# Mutating a minibinder against BtsR

The target is the response regulatory domain of the transcriptional regulatory protein BtsR from Salmonella typhimurium.

Target sequence: KVLIVDDEPLARENLRILLQGQDDIEIVGECANAVEAIGAVHKLRPDVLFLDIQMPRISGLEMVGMLDPEHRPYIVFLTAFDEYAIKAFEEHAFDYLLKPIEEKRLEKTLHRLR

Starting binder sequence: MNEFERGLKGEDREYYEEVKRRKRELIEELKRAKNKREVDRIADRIEELIVKFIRYFEGMKDKKFRAKLYGDMMDVDEVLEVQRRFAGQ

Co-folded model of the target and the binder:
Amino acid sequence: KVLIVDDEPLARENLRILLQGQDDIEIVGECANAVEAIGAVHKLRPDVLFLDIQMPRISGLEMVGMLDPEHRPYIVFLTAFDEYAIKAFEEHAFDYLLKPIEEKRLEKTLHRLR
Amino acid sequence: MNEFERGLKGEDREYYEEVKRRKRELIEELKRAKNKREVDRIADRIEELIVKFIRYFEGMKDKKFRAKLYGDMMDVDEVLEVQRRFAGQ
Repeated sequence: KVLIVDDEPLARENLRILLQGQDDIEIVGECANAVEAIGAVHKLRPDVLFLDIQMPRISGLEMVGMLDPEHRPYIVFLTAFDEYAIKAFEEHAFDYLLKPIEEKRLEKTLHRLR
Repeated sequence: MNEFERGLKGEDREYYEEVKRRKRELIEELKRAKNKREVDRIADRIEELIVKFIRYFEGMKDKKFRAKLYGDMMDVDEVLEVQRRFAGQ
């Protein structure tokens, strides 16, 4: 089960399309901000969270600290800049992806999740 | 009475109840919205309220209880339902 979190509709659409090509992936929801995402994680208990770092009001990095530490999904950060990779490890991320997301790079992340 | 009301004391419990009340008021106002602009404005106010709630409890030591409290307050399914009704405008 996968949850997509990104404040830009086109970014969510692009990732949705790439993930829909994978038979073993169920997209259980999409969220435009951290408020929606935290509620969705609590209710839906996704296995994997694709999470944009740069969101208004509450960043993806801040959001991770708000999740139940005993029931956290695997977190794959989405970022435009490599500098966020260091912070992602501090938040115990599974992986990170540079935007725009490339199919080959996403496939590597998905292979590791399997 | 829910587990969050049992787990919060004094001033914190009063704040939680006030935020819950205000959120309900805003959701009811959202349901009465007549166009996408009104829906977006009220949804933004709901987000602002919830962000303040998040900042109030940022220092709470019991992270597991805090996460459940956040998950409860951030249930915005009714907001999303209304937003979807106006998405084609």

All structures and changes in binding described here are computed predictions, and none has been checked by experiment.

Candidate 1. D75W is predicted to weaken binding. Asp75, in a binder loop, forms a salt bridge with the target's Lys43. Tryptophan rests against target Gly39 and Lys43 but has no charge to pair with the lysine, and its added surface apparently does not repay that loss. The starting design remains the parent sequence.

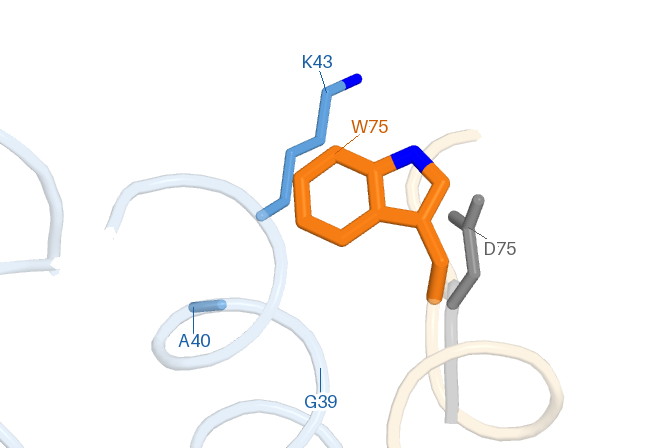
D75W, with the old side chain in gray, the new one in orange, and target Gly39, Ala40 and Lys43 in blue. In every panel, a dashed line is a polar contact in that particular model; the description keeps to bonds found in a majority of the models.

Candidate 2. R55F comes out behind in the prediction. On binder helix 3, Arg55 hydrogen-bonds to the backbone of target Arg57 and forms a salt bridge with target Glu62. A phenyl ring can do neither, which probably explains the setback, although the mutant cannot be placed reliably on the target. Arginine stays.

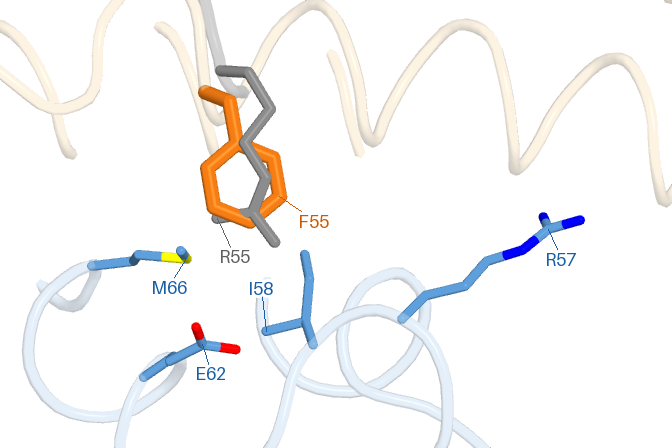
R55F with target Arg57, Ile58, Glu62 and Met66.

Candidate 3. G88N is predicted to be neutral. The position lies in a loop at the binder's C-terminal end, where neither glycine nor asparagine keeps a lasting contact with the target. The mutation is not adopted here.

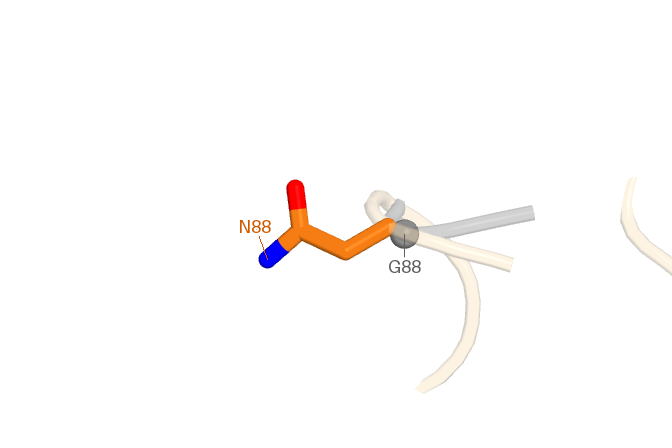
G88N, with no target residue near enough to draw.

Candidate 4. E48K/M74Y/D77E/L80Y is predicted to be severely damaging. In the parent sequence, Glu48 grazes target Arg57, Met74 sits against target Val35 and Ile38, Asp77 pairs with target Lys43, and Leu80 leans on target Glu36. The bulky tyrosines may fit poorly, but with no dependable model of the complex, no single mutation can be blamed. All are discarded.

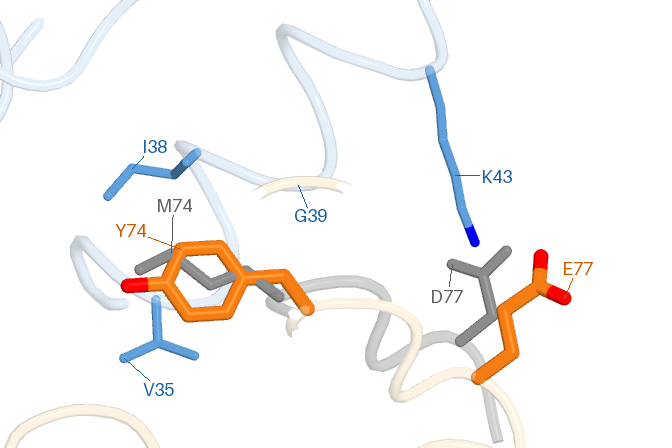
M74Y/D77E with target Val35, Ile38, Gly39 and Lys43.

Candidate 5. A67V/Y70I/D75E/D77T falls far behind in the prediction and is dropped. Binder Ala67 and Tyr70 originally meet target Asp68 and Met66, while both aspartates pair with target Lys43. The new binding geometry is uncertain. Removing one negative charge and shifting the other could disrupt the lysine pairing, and β-branched side chains may suit helix 4 poorly.

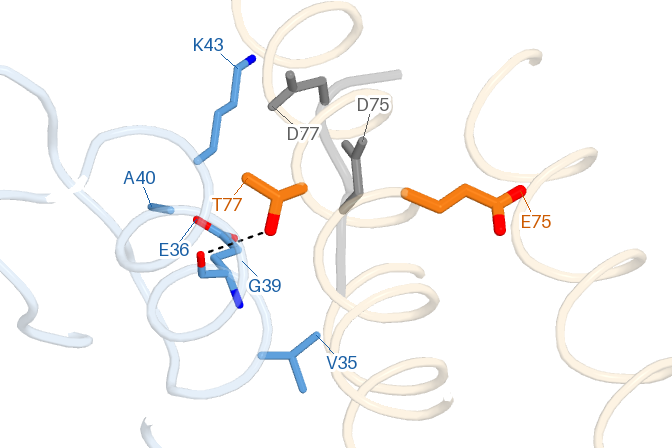
D75E/D77T with target Val35, Glu36, Gly39, Ala40 and Lys43.

Candidate 6. E47K/I54L/G71D/D77G is predicted to weaken binding greatly. It removes the acids that pair with target Arg57 and Lys43, reshapes the side chain against target Met66, and puts a charge where binder Gly71 skims target Ile38, Gly39 and His42. Repulsion and crowding are both plausible, though no trustworthy complex emerges to show either. The parent sequence stands.

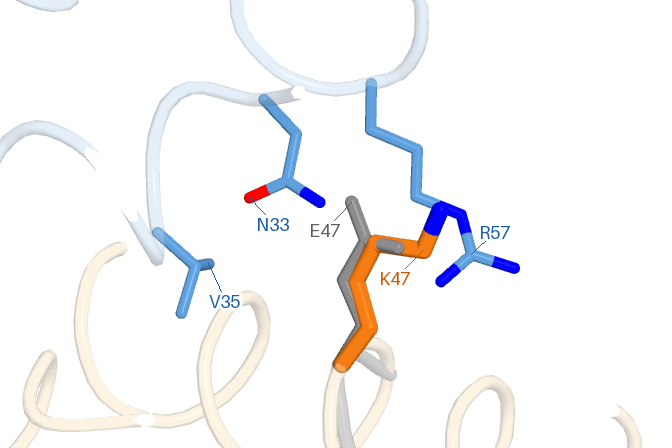
E47K, overlaid on the parent's pose, with target Asn33, Val35 and Arg57.

Candidate 7. K64N/R66Y/Y70M/G71S is predicted to be highly deleterious and is set aside. Along the parent's helix 4, Lys64 pairs with target Glu70, Arg66 hydrogen-bonds to the backbone of target Gly65, Tyr70 covers target Met66, and Gly71 lies close to the target surface. Losing the polar links may matter, but the candidate's placement is too uncertain to tell.

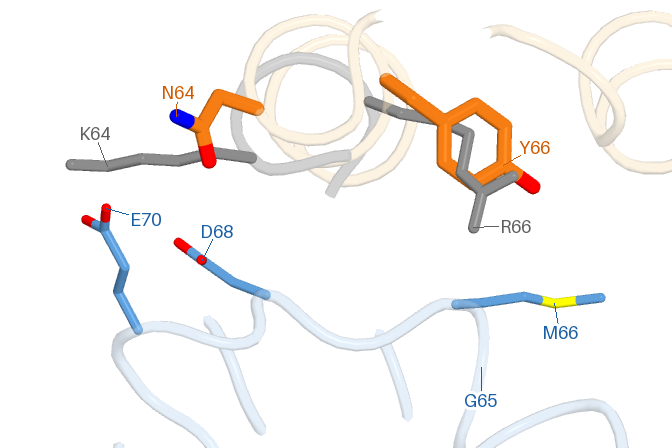
K64N/R66Y with target Gly65, Met66, Asp68 and Glu70.

Candidate 8. E5D comes out level with the parent sequence in the prediction. Neither acid on binder helix 1 engages the target steadily. Elsewhere, binder Lys63 comes to rest on target Pro69, with no evident benefit, and Glu5 is retained.

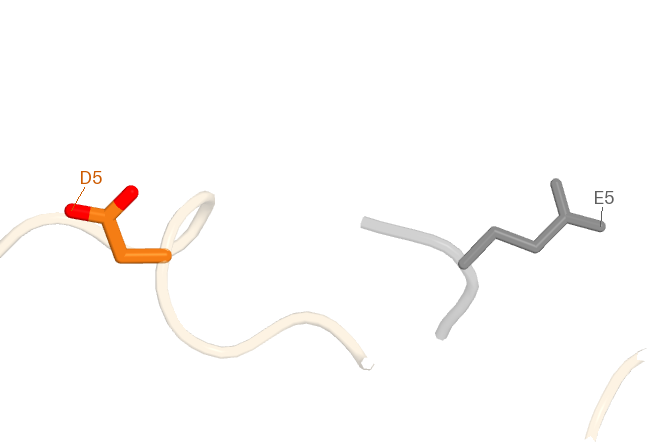
E5D, with the old binder overlaid on the new pose and no target residue near enough to draw.

Candidate 9. V51L is predicted to be tolerated, without a gain. Like valine, leucine on helix 3 lies against target Arg57 and Ile58, suggesting room for a slightly larger aliphatic group. Binder Lys63 and Ala67 pick up contacts with target Pro69 and Leu67, while binder Asp44 loses its salt bridge to target Arg57. These shifts may cancel, and valine stays.

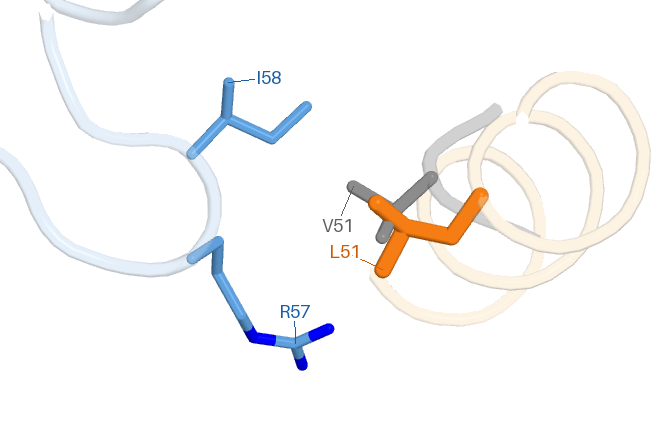
V51L with target Arg57 and Ile58.

Candidate 10. With E47Q/I50R/I54K/D75Q, the binder comes out far behind in the prediction. The glutamines give up salt bridges to target Arg57 and Lys43, and positive charges replace the isoleucines facing target Val35 and Met66. Burying charge against nonpolar side chains is usually costly, but without a reliable bound structure that remains an inference. None is kept.

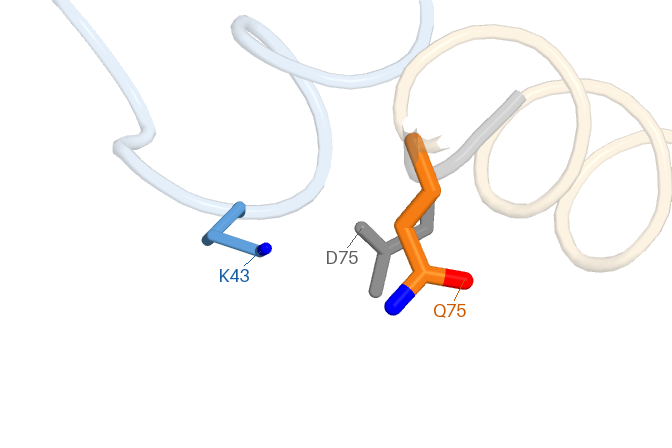
D75Q, overlaid on the parent's pose, with target Lys43.

Candidate 11. E48D/K64T/K68A/D77Q is predicted to be damaging and is not carried forward. Binder Glu48 and Lys68 only brush target Arg57 and His42, whereas binder Lys64 and Asp77 form salt bridges with target Glu70 and Lys43. Losing those bridges seems the likelier cause, though how this candidate would dock is unresolved.

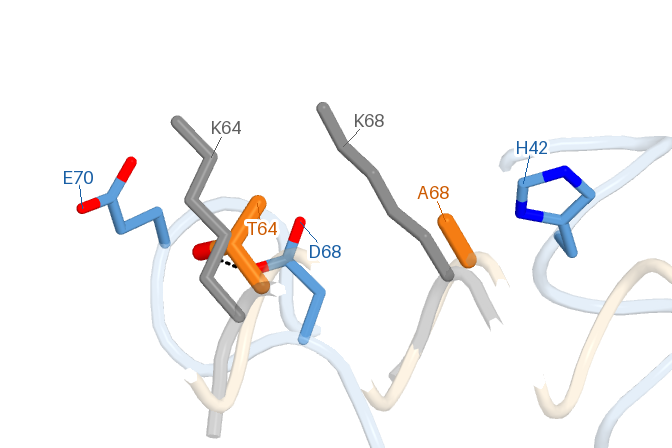
K64T/K68A with target His42, Asp68 and Glu70.

Candidate 12. Q83H is predicted to be deleterious. On binder helix 5, glutamine and histidine alike make only glancing contact with target Glu36, and binder Glu47 even gains a contact with target Asn33. The contacts do not explain this result. Gln83 stays.

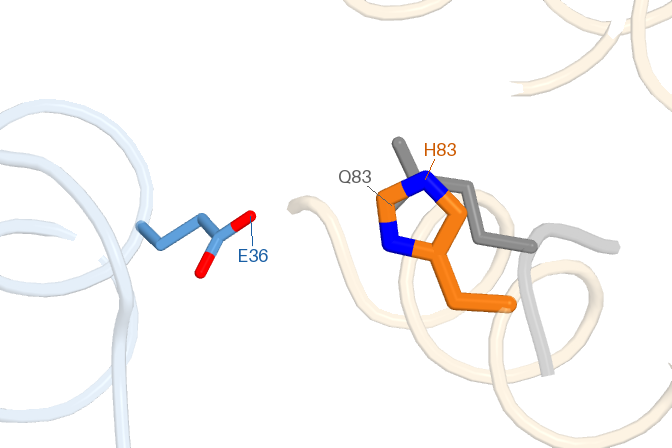
Q83H with target Glu36.

Candidate 13. Y70M is predicted to be neutral. Tyrosine sits against target Met66, while methionine only lightly meets that residue and target Ile38. New contacts elsewhere may compensate: binder Ile54, Lys63 and Arg66 reach target Ile58, Pro69 and Met66, respectively. Tyrosine is retained, but its ring appears dispensable, so Y70M alone is unlikely to explain candidate 7.

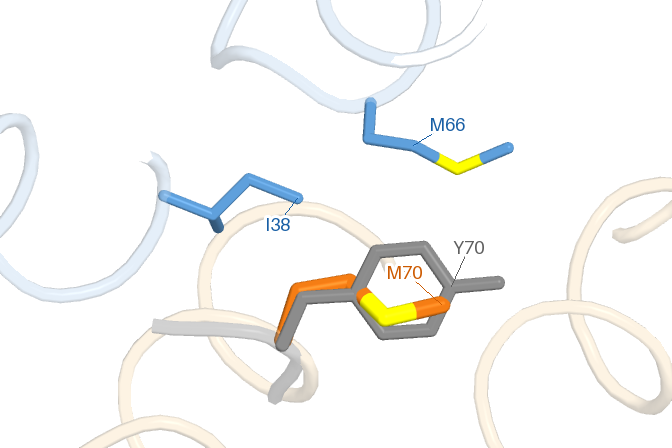
Y70M with target Ile38 and Met66.

Candidate 14. I50L comes out far ahead in the prediction. Both isomers on helix 3 press against target Val35, but with leucine, binder Glu47 also meets target Asn33 and binder Ile54 reaches target Ile58. Leucine branches farther from the backbone and favors helices, so it may seat this helix better. Those added contacts also appeared separately in candidates 12 and 13 without benefit, so they are probably only part of the explanation. This becomes the parent sequence.

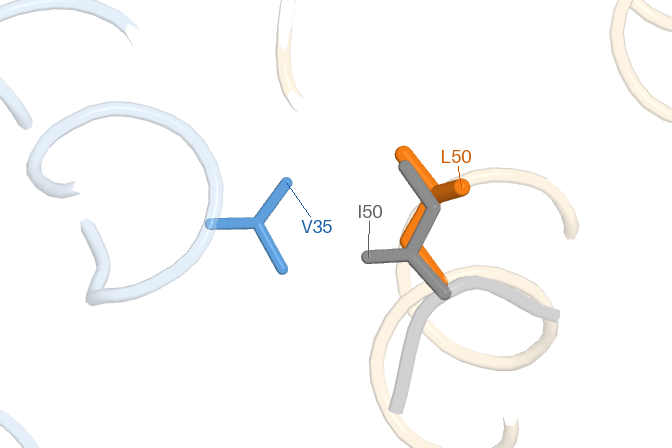
I50L with target Val35.

Candidate 15. E47Q/V51M/K64H/K68F is predicted to weaken binding sharply. Binder Gln47 loses the salt bridge to target Arg57, and binder His64 trades the bridge to target Glu70 for packing and a hydrogen bond to target Asp68. Binder Met51 keeps valine's partners, while Phe68, like the lysine it replaces, hardly reaches target His42. Binder Asp75 also loses its bridge to target Lys43, making lost charge pairing a plausible cause. The set is rejected.

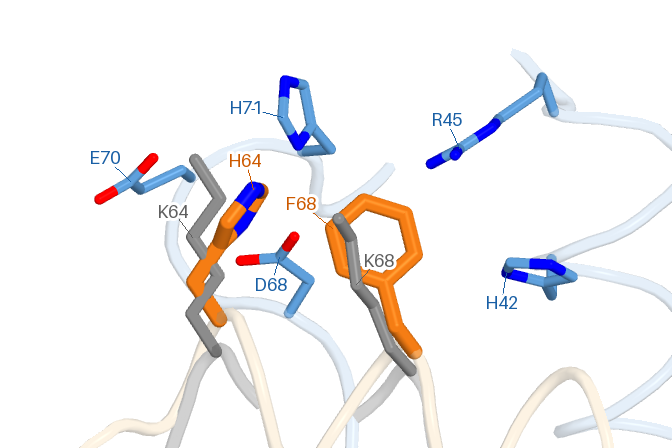
K64H/K68F with target His42, Arg45, Asp68, Glu70 and His71.

Candidate 16. E17R/E48R/M74A/G88N is predicted to be advantageous. Binder positions 17, on helix 2, and 88 make no sustained target contact. Ala74 preserves methionine's contacts with target Val35 and Ile38, perhaps letting helix 4 sit closer. Arg48 lies against target Arg57, putting like charges together where Glu48 forms a salt bridge in the current parent, and binder Lys64 loses its packing against target Glu70. The contacts leave the source of the gain unclear. All four mutations join I50L in the parent sequence.

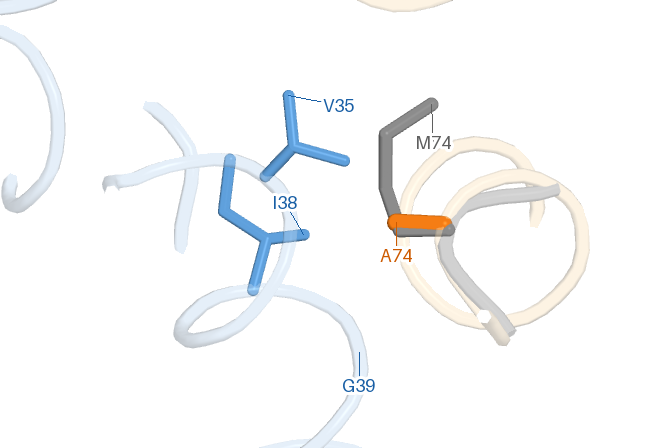
M74A with target Val35, Ile38 and Gly39.

Candidate 17. E47M/V51L/R55K/G71S lands far behind the new parent sequence in the prediction and is dropped. Methionine cannot keep binder Glu47's salt bridge to target Arg57, lysine may not reproduce arginine's links to target Arg57 and Glu62, and serine adds bulk near target Gly39. V51L alone was tolerated in an earlier parent, which points toward the other mutations, but no convincing bound arrangement is found.

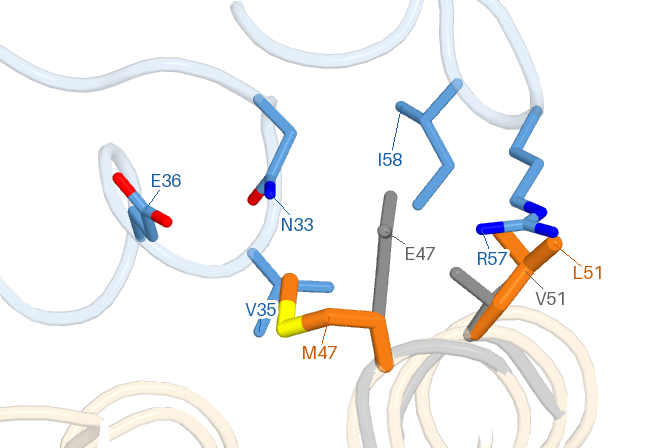
E47M/V51L, overlaid on the parent's pose, with target Asn33, Val35, Glu36, Arg57 and Ile58.

Candidate 18. E47R/K63H/R66K/Y70S is predicted to be strongly deleterious. A positive charge replaces the glutamate paired with target Arg57, while the helix 4 mutations alter side chains that meet target Pro69, Gly65 and Met66. Repulsion and serine's lack of nonpolar surface could both contribute, although the modelled complex is unreliable. The parent sequence is unchanged.

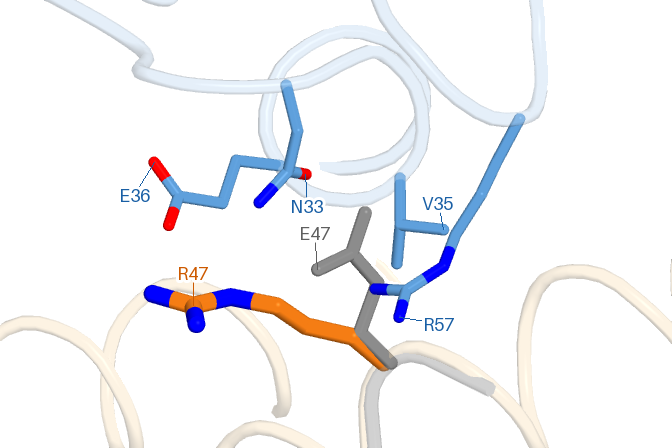
E47R, overlaid on the parent's pose, with target Asn33, Val35, Glu36 and Arg57.

Candidate 19. I54M/Y70I/L80Y/Q83R is predicted to weaken binding. Binder Met54 adds target Val35 and Ile38 to its contacts with Ile58 and Met66, while binder Ile70 moves from target Met66 to Ile38. On helix 5, Tyr80 gives up leucine's contact with target Glu36 and only grazes target Glu30, and position 83 stays marginal. Methionine's wider reach may be outweighed by the other changes, and none is adopted.

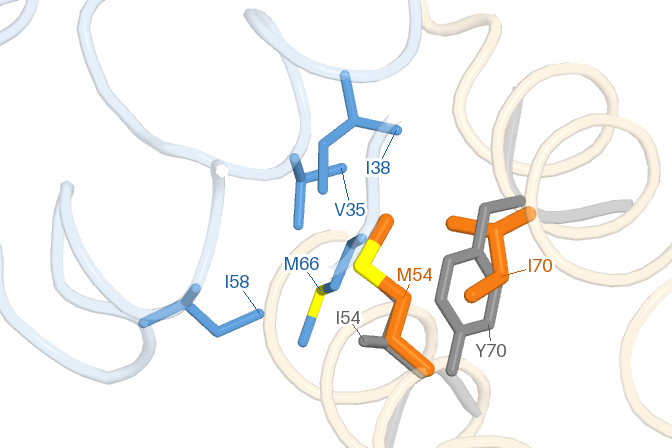
I54M/Y70I with target Val35, Ile38, Ile58 and Met66.

The best design is candidate 16, which carries E17R/E48R/I50L/M74A/G88N. It comes out far ahead of the starting binder in the prediction, with a confidently modelled interface.

Final binder sequence: MNEFERGLKGEDREYYREVKRRKRELIEELKRAKNKREVDRIADRIERLLVKFIRYFEGMKDKKFRAKLYGDMADVDEVLEVQRRFANQ

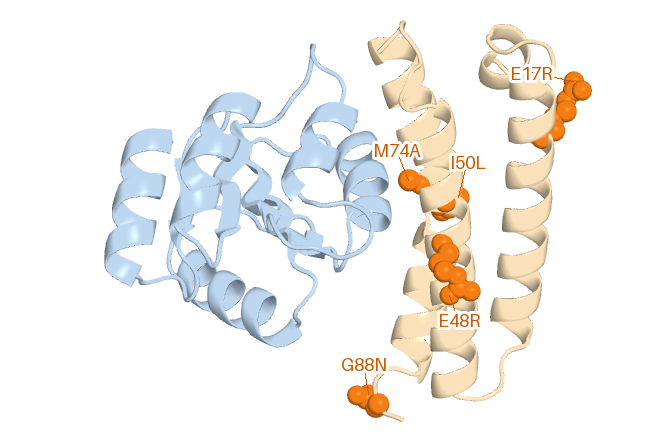
The final complex, with the target in pale blue, the binder in pale orange and side chains that differ from the start as orange spheres.

Against this target, the predictions favor a nonpolar center in which binder Leu50, Val51, Ile54, Tyr70 and Ala74 cover target Val35, Ile38, Ile58 and Met66. Leucine at binder position 50 is the only mutation predicted to strengthen binding on its own. Position 51 accepts valine or leucine, position 70 accepts tyrosine or methionine, and alanine suffices at 74, though its separate effect is unknown.

Around that center, the predictions favor complementary charges: binder Asp44 and Glu47 facing target Arg57, binder Arg55 facing target Glu62, binder Lys64 facing target Glu70, and binder aspartates near target Lys43. Single mutations support keeping binder Arg55 and Asp75, although it is Asp77 that pairs with the lysine in the final model. Binder Arg66 adds a hydrogen bond to the target backbone, and binder Val76 and Leu80 rest against target Glu36.

The predictions disfavor aromatic replacements for binder Arg55 or Asp75. They also disfavor every combination tried that replaces binder Glu47 or Asp77, and the one that puts charge at positions 50 and 54, though those mutations were never tested alone.